The target was a GrpB family protein from Aggregatilinea.

Target sequence: MNERLEDRQVAEEPIIVVDYDPAWPLHFERERAQIAAALGELARTIDHIGSTAVPGLRAKPVIDILIGVDRLNRVDEFAARLASLGYVHRPHDDDDVRLFFRKGTPRSHHLHIVVYGGVEHVRHVRFRDILRADPGTARDYAALKDALAARFREQREAYVDGKADFVTGVLARAENEDRHE

Starting minibinder: MFKDLFDSTYNNNKEGLKKMVKAYKEALEEGMTEEEFFELLQAMFKEYAGIPGVKEFFEKFLKLIKQ

Modelled complex:
Amino acid sequence: MNERLEDRQVAEEPIIVVDYDPAWPLHFERERAQIAAALGELARTIDHIGSTAVPGLRAKPVIDILIGVDRLNRVDEFAARLASLGYVHRPHDDDDVRLFFRKGTPRSHHLHIVVYGGVEHVRHVRFRDILRADPGTARDYAALKDALAARFREQREAYVDGKADFVTGVLARAENEDRHE
Amino acid sequence: MFKDLFDSTYNNNKEGLKKMVKAYKEALEEGMTEEEFFELLQAMFKEYAGIPGVKEFFEKFLKLIKQ
């Protein structure tokens, strides 16, 4: 899962979780406009995702942005166009399903570039929308993250796997509801 | 649901409104016009319009930046 890689990057900067900031969507909209100008037609969609995209949810003050493109095998072109905005590509083992860029010191933005309409694109958007529509699920997710952090402080892989299971379970239940309406 | 939306920011309206006013002033200092800022605010509002309390929050914010 894409969020697992973000957790592995955190060791270099302190993690500070803050209360929801109503300006986070505004910061996203400013950044969206600049990314759209830089990527042009390459960016078919640009969406606010992650915990800062869910009103009322405590989060790290890092804006996660999902970009849907036609092909991922254009890393050098994405990097070149995004460099003027301060983004740096962070290579990962899963670059064939999602490219990751980050900006800022301290970190202010993450870009997740995925294939438009692909599995990762749909999963990120759907999970965000579920959390936005269901405060109970959002609270469960926040509580799960706290519990996993307390239980697996020194076992990063178990922490990451536990979050992935929750996300997969939430998405599976939502798909069943759609089919049995 | 409404309580979760207001737990830290909207239940403490002054703090959330201060953050929005700060974001507005920073945008103008960085060269954004008020028209450009309003367009961003409209996009934000469209995204969140269905959440109770958001309209009232925006109305309070607009009053503050007119002062």

All structures and binding outcomes here were predicted by computer, not measured in experiments.

## Trial 1

We begin with E30M, L40D and L41V, which together ranked far worse than the start. The binder's Glu30 had formed a salt bridge with the target's Arg30, and its Leu40 had rested against the target's Leu26, Glu29 and Arg30. The variant could not be placed reliably, and no single swap could be blamed.

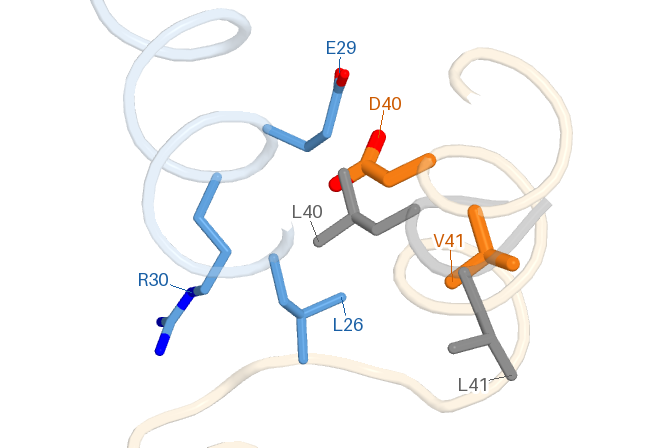
L40D and L41V overlaid on the earlier pose near target Leu26, Glu29 and Arg30, with old side chains gray, new ones orange and target residues blue. Only one of the repeated predictions is pictured each time, with dashes for its possible hydrogen bonds; the text goes by what most predictions agree on, which may be fewer bonds.

## Trial 2

L40K alone ranked far lower, again without a dependable pose. This site in the binder's second helix probably suited a greasy side chain better than a charged one.

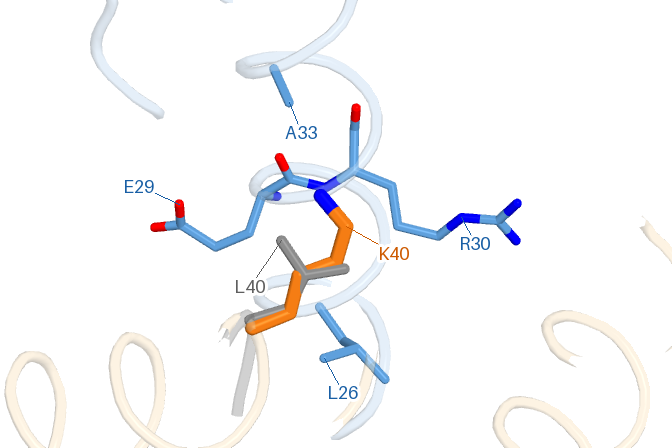
L40K overlaid on the earlier pose near target Leu26, Glu29 and Arg30.

## Trial 3

With E30Y, predicted affinity was far lower. Its binding position was uncertain, but tyrosine lacked the negative charge with which the first helix had held the target's Arg30.

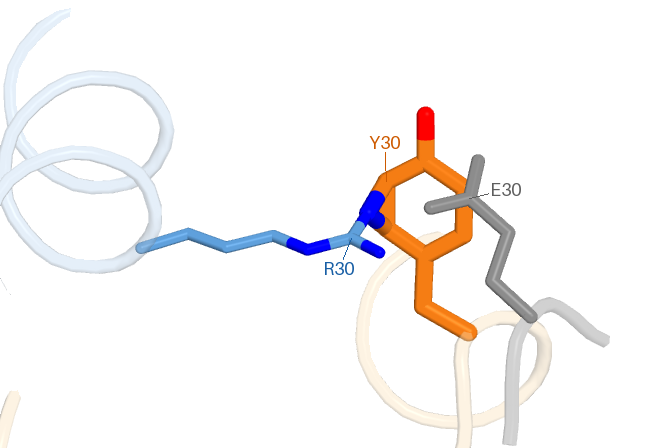
E30Y beside target Arg30.

## Trial 4

T9V, M32E and E47D ranked about level with the start. The binder's Val9 settled against the target's Tyr20 and Gly56, and Glu32 took over the Arg30 salt bridge from Glu30. Meanwhile, Asp47 lost the bridge to the target's Arg132 and sat near its similarly charged Glu29. Gains and losses may have cancelled.

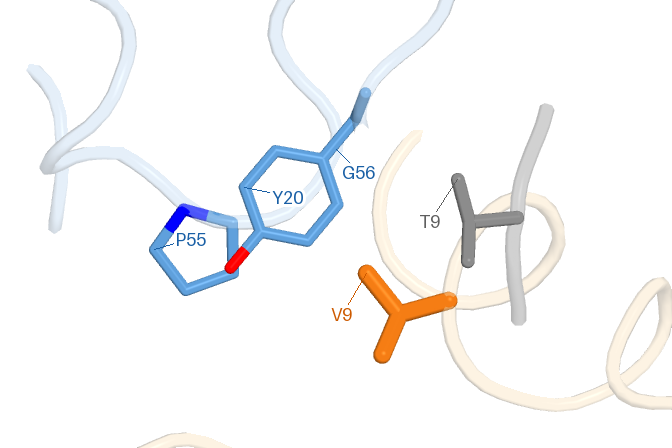
T9V near target Tyr20, Pro55 and Gly56, with the old binder overlaid on the new pose.

## Trial 5

Next came G16M, E47D and I51V, which ranked worse. The binder's Met16 reached the target's Tyr20 and Pro22, but the shorter Asp47 only grazed its Arg132, and Val51 fell away from its Pro55. The lost salt bridge was a plausible, unproven cause.

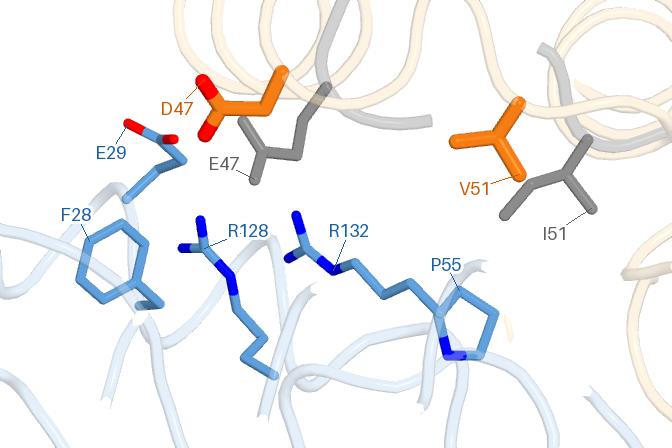
E47D and I51V near target Glu29, Pro55 and Arg132.

## Trial 6

L5I ranked far higher and became the best design so far. In the binder's opening loop, leucine had merely brushed the target's Gly56, whereas isoleucine nestled against Gly56 and Arg139. The binder's Phe6 and Thr9 also gained contacts, although its Tyr48 lost a hydrogen bond to the backbone of target Ala53. Branching nearer the backbone may have seated the loop better.

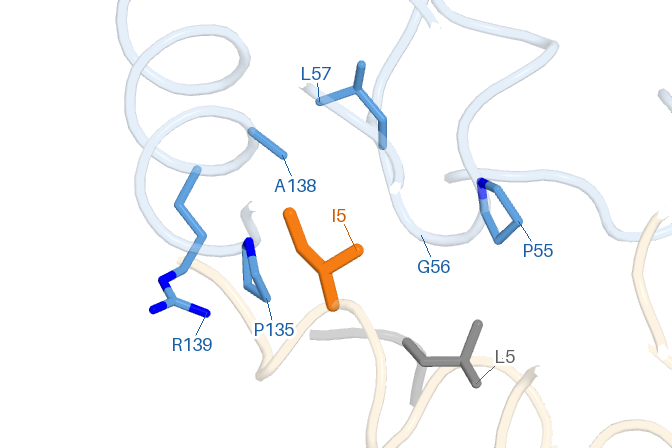
L5I near target Gly56, Pro135 and Arg139.

## Trial 7

Adding F2N, K3E and E47T made predicted affinity far lower. The binder's Thr47 could not keep the salt bridge to the target's Arg132, and Ile5 slipped off its Arg139. Positions 2 and 3 had made little contact, so suspicion fell on position 47, though it was not isolated.

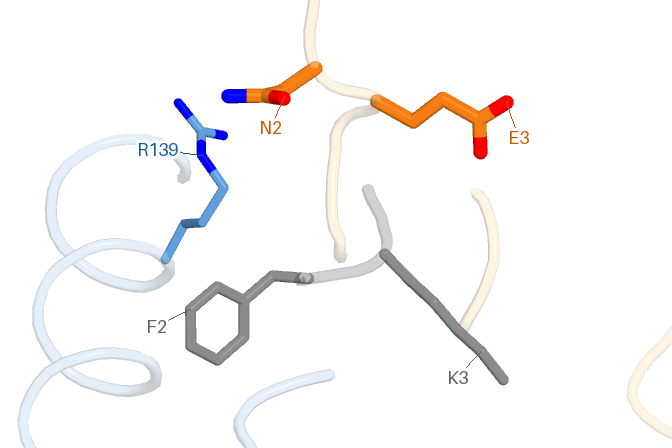
F2N and K3E near target Arg139, with the old binder overlaid on the new pose.

## Trial 8

Y48F ranked far worse than the best design so far. This second-helix ring still lay against the target's Pro25, Pro55 and Arg132, but without its hydroxyl it lost the hydrogen bond to Arg132. The opening loop shed contacts too, suggesting that this bond helped position the binder.

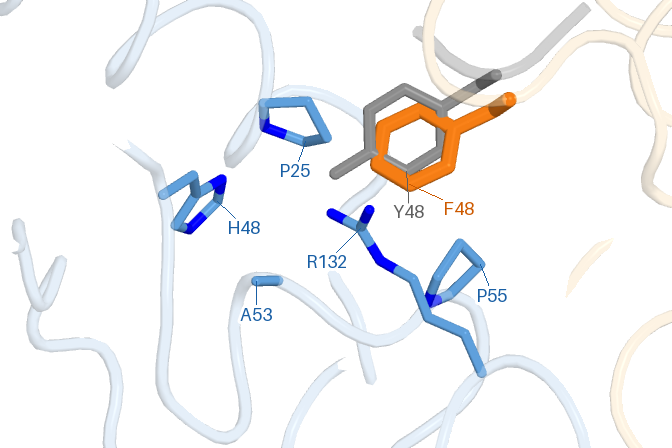
Y48F among target Pro25, Pro55 and Arg132.

## Trial 9

For E30N, the ranking was far lower. Neutral, shorter asparagine scarcely reached the target's Arg30, and the opening loop again lost contacts. Like the tyrosine swap, this pointed to the value of the charge pair.

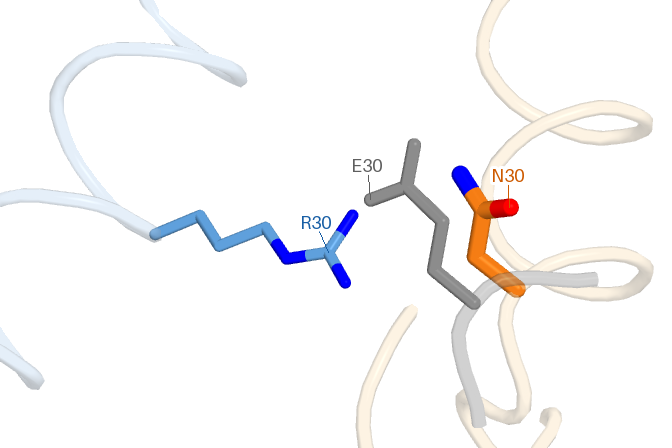
E30N beside target Arg30.

## Trial 10

F6L, N13W and L40K together ranked far worse. No trustworthy pose emerged to show what replaced the binder's contacts with target Pro135, Glu29 and Arg30. Since L40K had been damaging alone, we learned little about the two loop swaps.

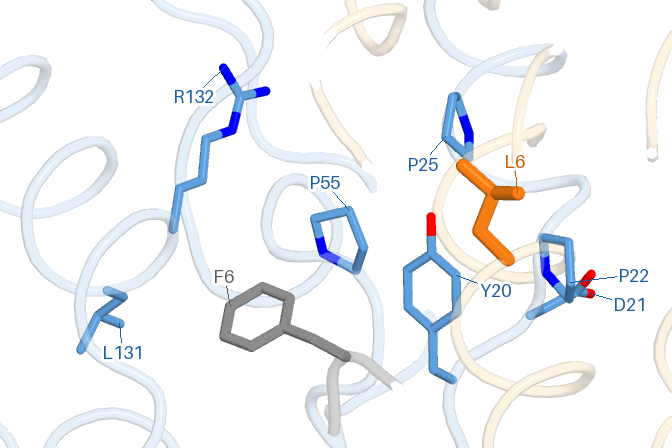
F6L overlaid on the earlier pose near target Pro55, Leu131 and Arg132.

## Trial 11

F6N ranked better and joined L5I in the best design so far. Phenylalanine had leaned on the target's Pro135, while asparagine made no lasting contact. Instead, the binder's Phe2 met the target's Pro55 and Arg132, and its Lys3 formed a backbone-to-backbone hydrogen bond with Arg132. Removing the ring may have let the loop rearrange favorably, even though Ile5 lost contacts.

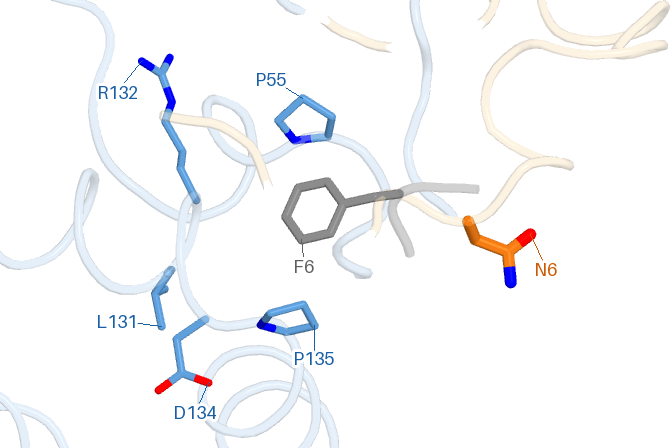
F6N near target Pro55, Arg132 and Pro135.

## Trial 12

Predicted affinity was lower with L40I. Isoleucine touched the target's Glu29 and Arg30 just as leucine had, so local contacts did not explain the drop. Farther away, the opening loop lost touch with the target's Ala133, Pro135 and Pro55, while gaining Gly56.

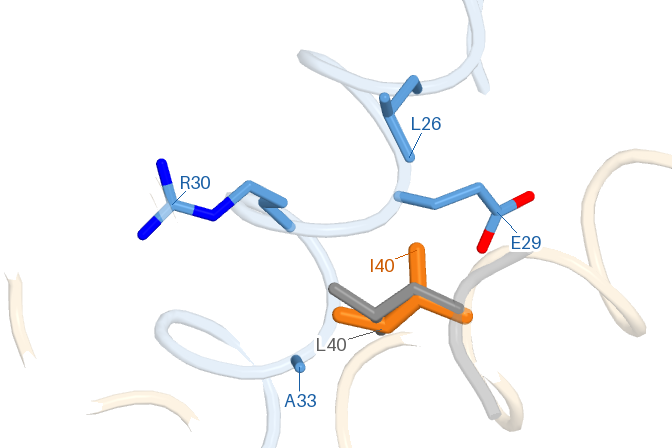
L40I near target Leu26, Glu29 and Arg30.

## Trial 13

Y48F, now tried alongside Asn6, ranked lower. The ring stayed against the target's Pro25 and Pro55, but its hydrogen bond to Arg132 vanished, as did the backbone bond from the binder's Lys3. The hydroxyl again appeared to matter.

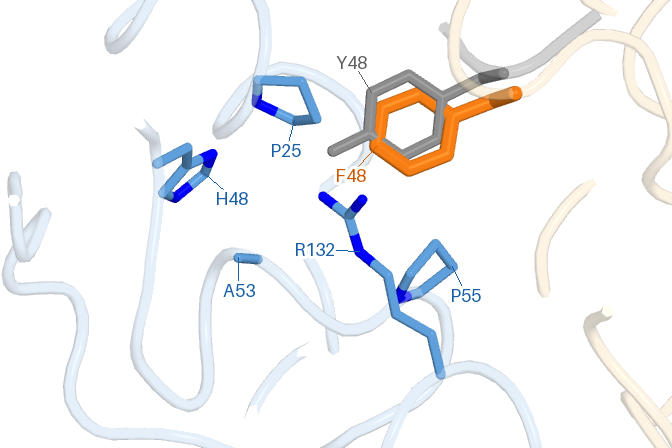
Y48F among target Pro25, Pro55 and Arg132.

## Trial 14

A27M, L40I and I51Y ranked higher, and all three entered the best design so far. In the binder's first helix, Ala27 had hardly reached the target's Arg30, whereas the long, flexible Met27 spread across Leu26, His27 and Arg30. The binder's Ile40 added contact with target Leu26, and Tyr51 kept the contact with target Pro55. Since L40I alone had ranked worse, methionine was an appealing explanation, but it was never tested separately.

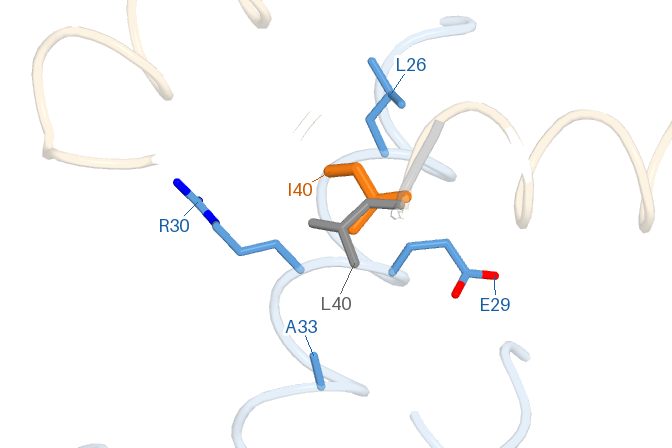
L40I near target Leu26, Glu29 and Arg30.

## Trial 15

Y51G left the ranking essentially unchanged and was not kept. This loop position lost the target's Pro55, but the binder's Phe2 moved onto it, and Ile5 gained contact with target Leu57 and a backbone hydrogen bond with Arg139. The ring at position 51 seemed dispensable.

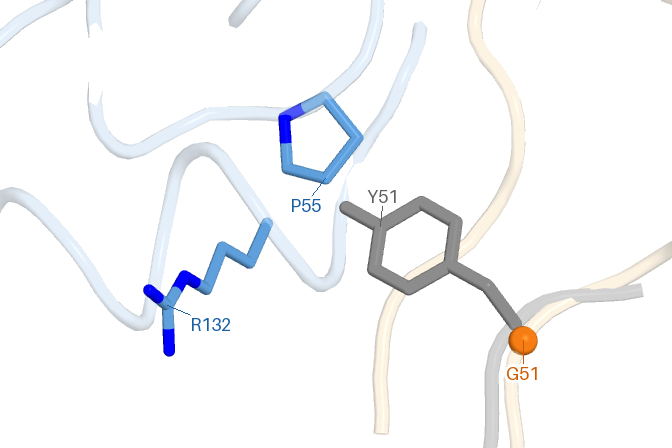
Y51G near target Pro55 and Arg132.

## Trial 16

L41I, M44S and Y51W ranked about the same and were not carried forward. The binder's small Ser44 gave up most of methionine's packing on the target's Pro25 and Leu26. Ile41 now met that Leu26, and Trp51 reached target Arg132 as well as Pro55, perhaps compensating.

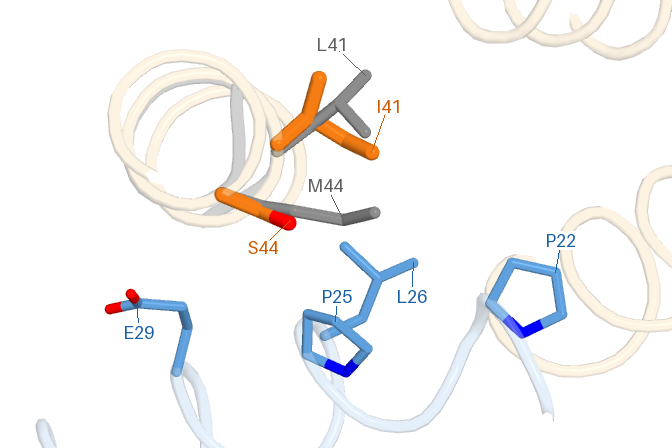
M44S and L41I near target Pro25, Leu26 and Glu29.

## What this target wants

The overall best came from trial 14. It carried L5I, F6N, A27M, L40I and I51Y, and ranked far better than the start.

Final sequence: MFKDINDSTYNNNKEGLKKMVKAYKEMLEEGMTEEEFFEILQAMFKEYAGYPGVKEFFEKFLKLIKQ

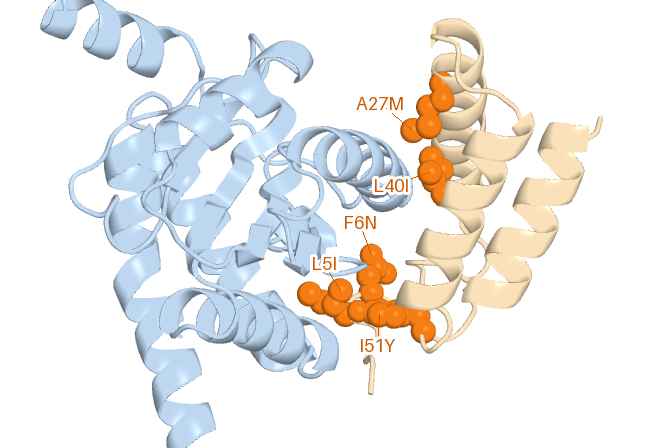
The final complex, with the target pale blue, the binder pale orange and side chains changed from the start as orange spheres.

So what did the predictions favor? First, partners for two target arginines: the binder's Glu30 for Arg30, and its Tyr48, hydroxyl included, for Arg132. The binder's Glu47 also paired with Arg132, though it was only ever changed in combination.

Second, they favored hydrophobic cover around the target's Pro25 and Leu26, supplied by binder Met20, Met27, Phe37, Ile40 and Met44. In the opening loop, they preferred isoleucine at position 5, near target Gly56 and Arg139, and asparagine over phenylalanine at position 6. Position 51 appeared tolerant of very different sizes.

The predictions argued against putting a charge at binder position 40, leaving target Arg30 without an acidic partner, or removing the hydroxyl from binder Tyr48.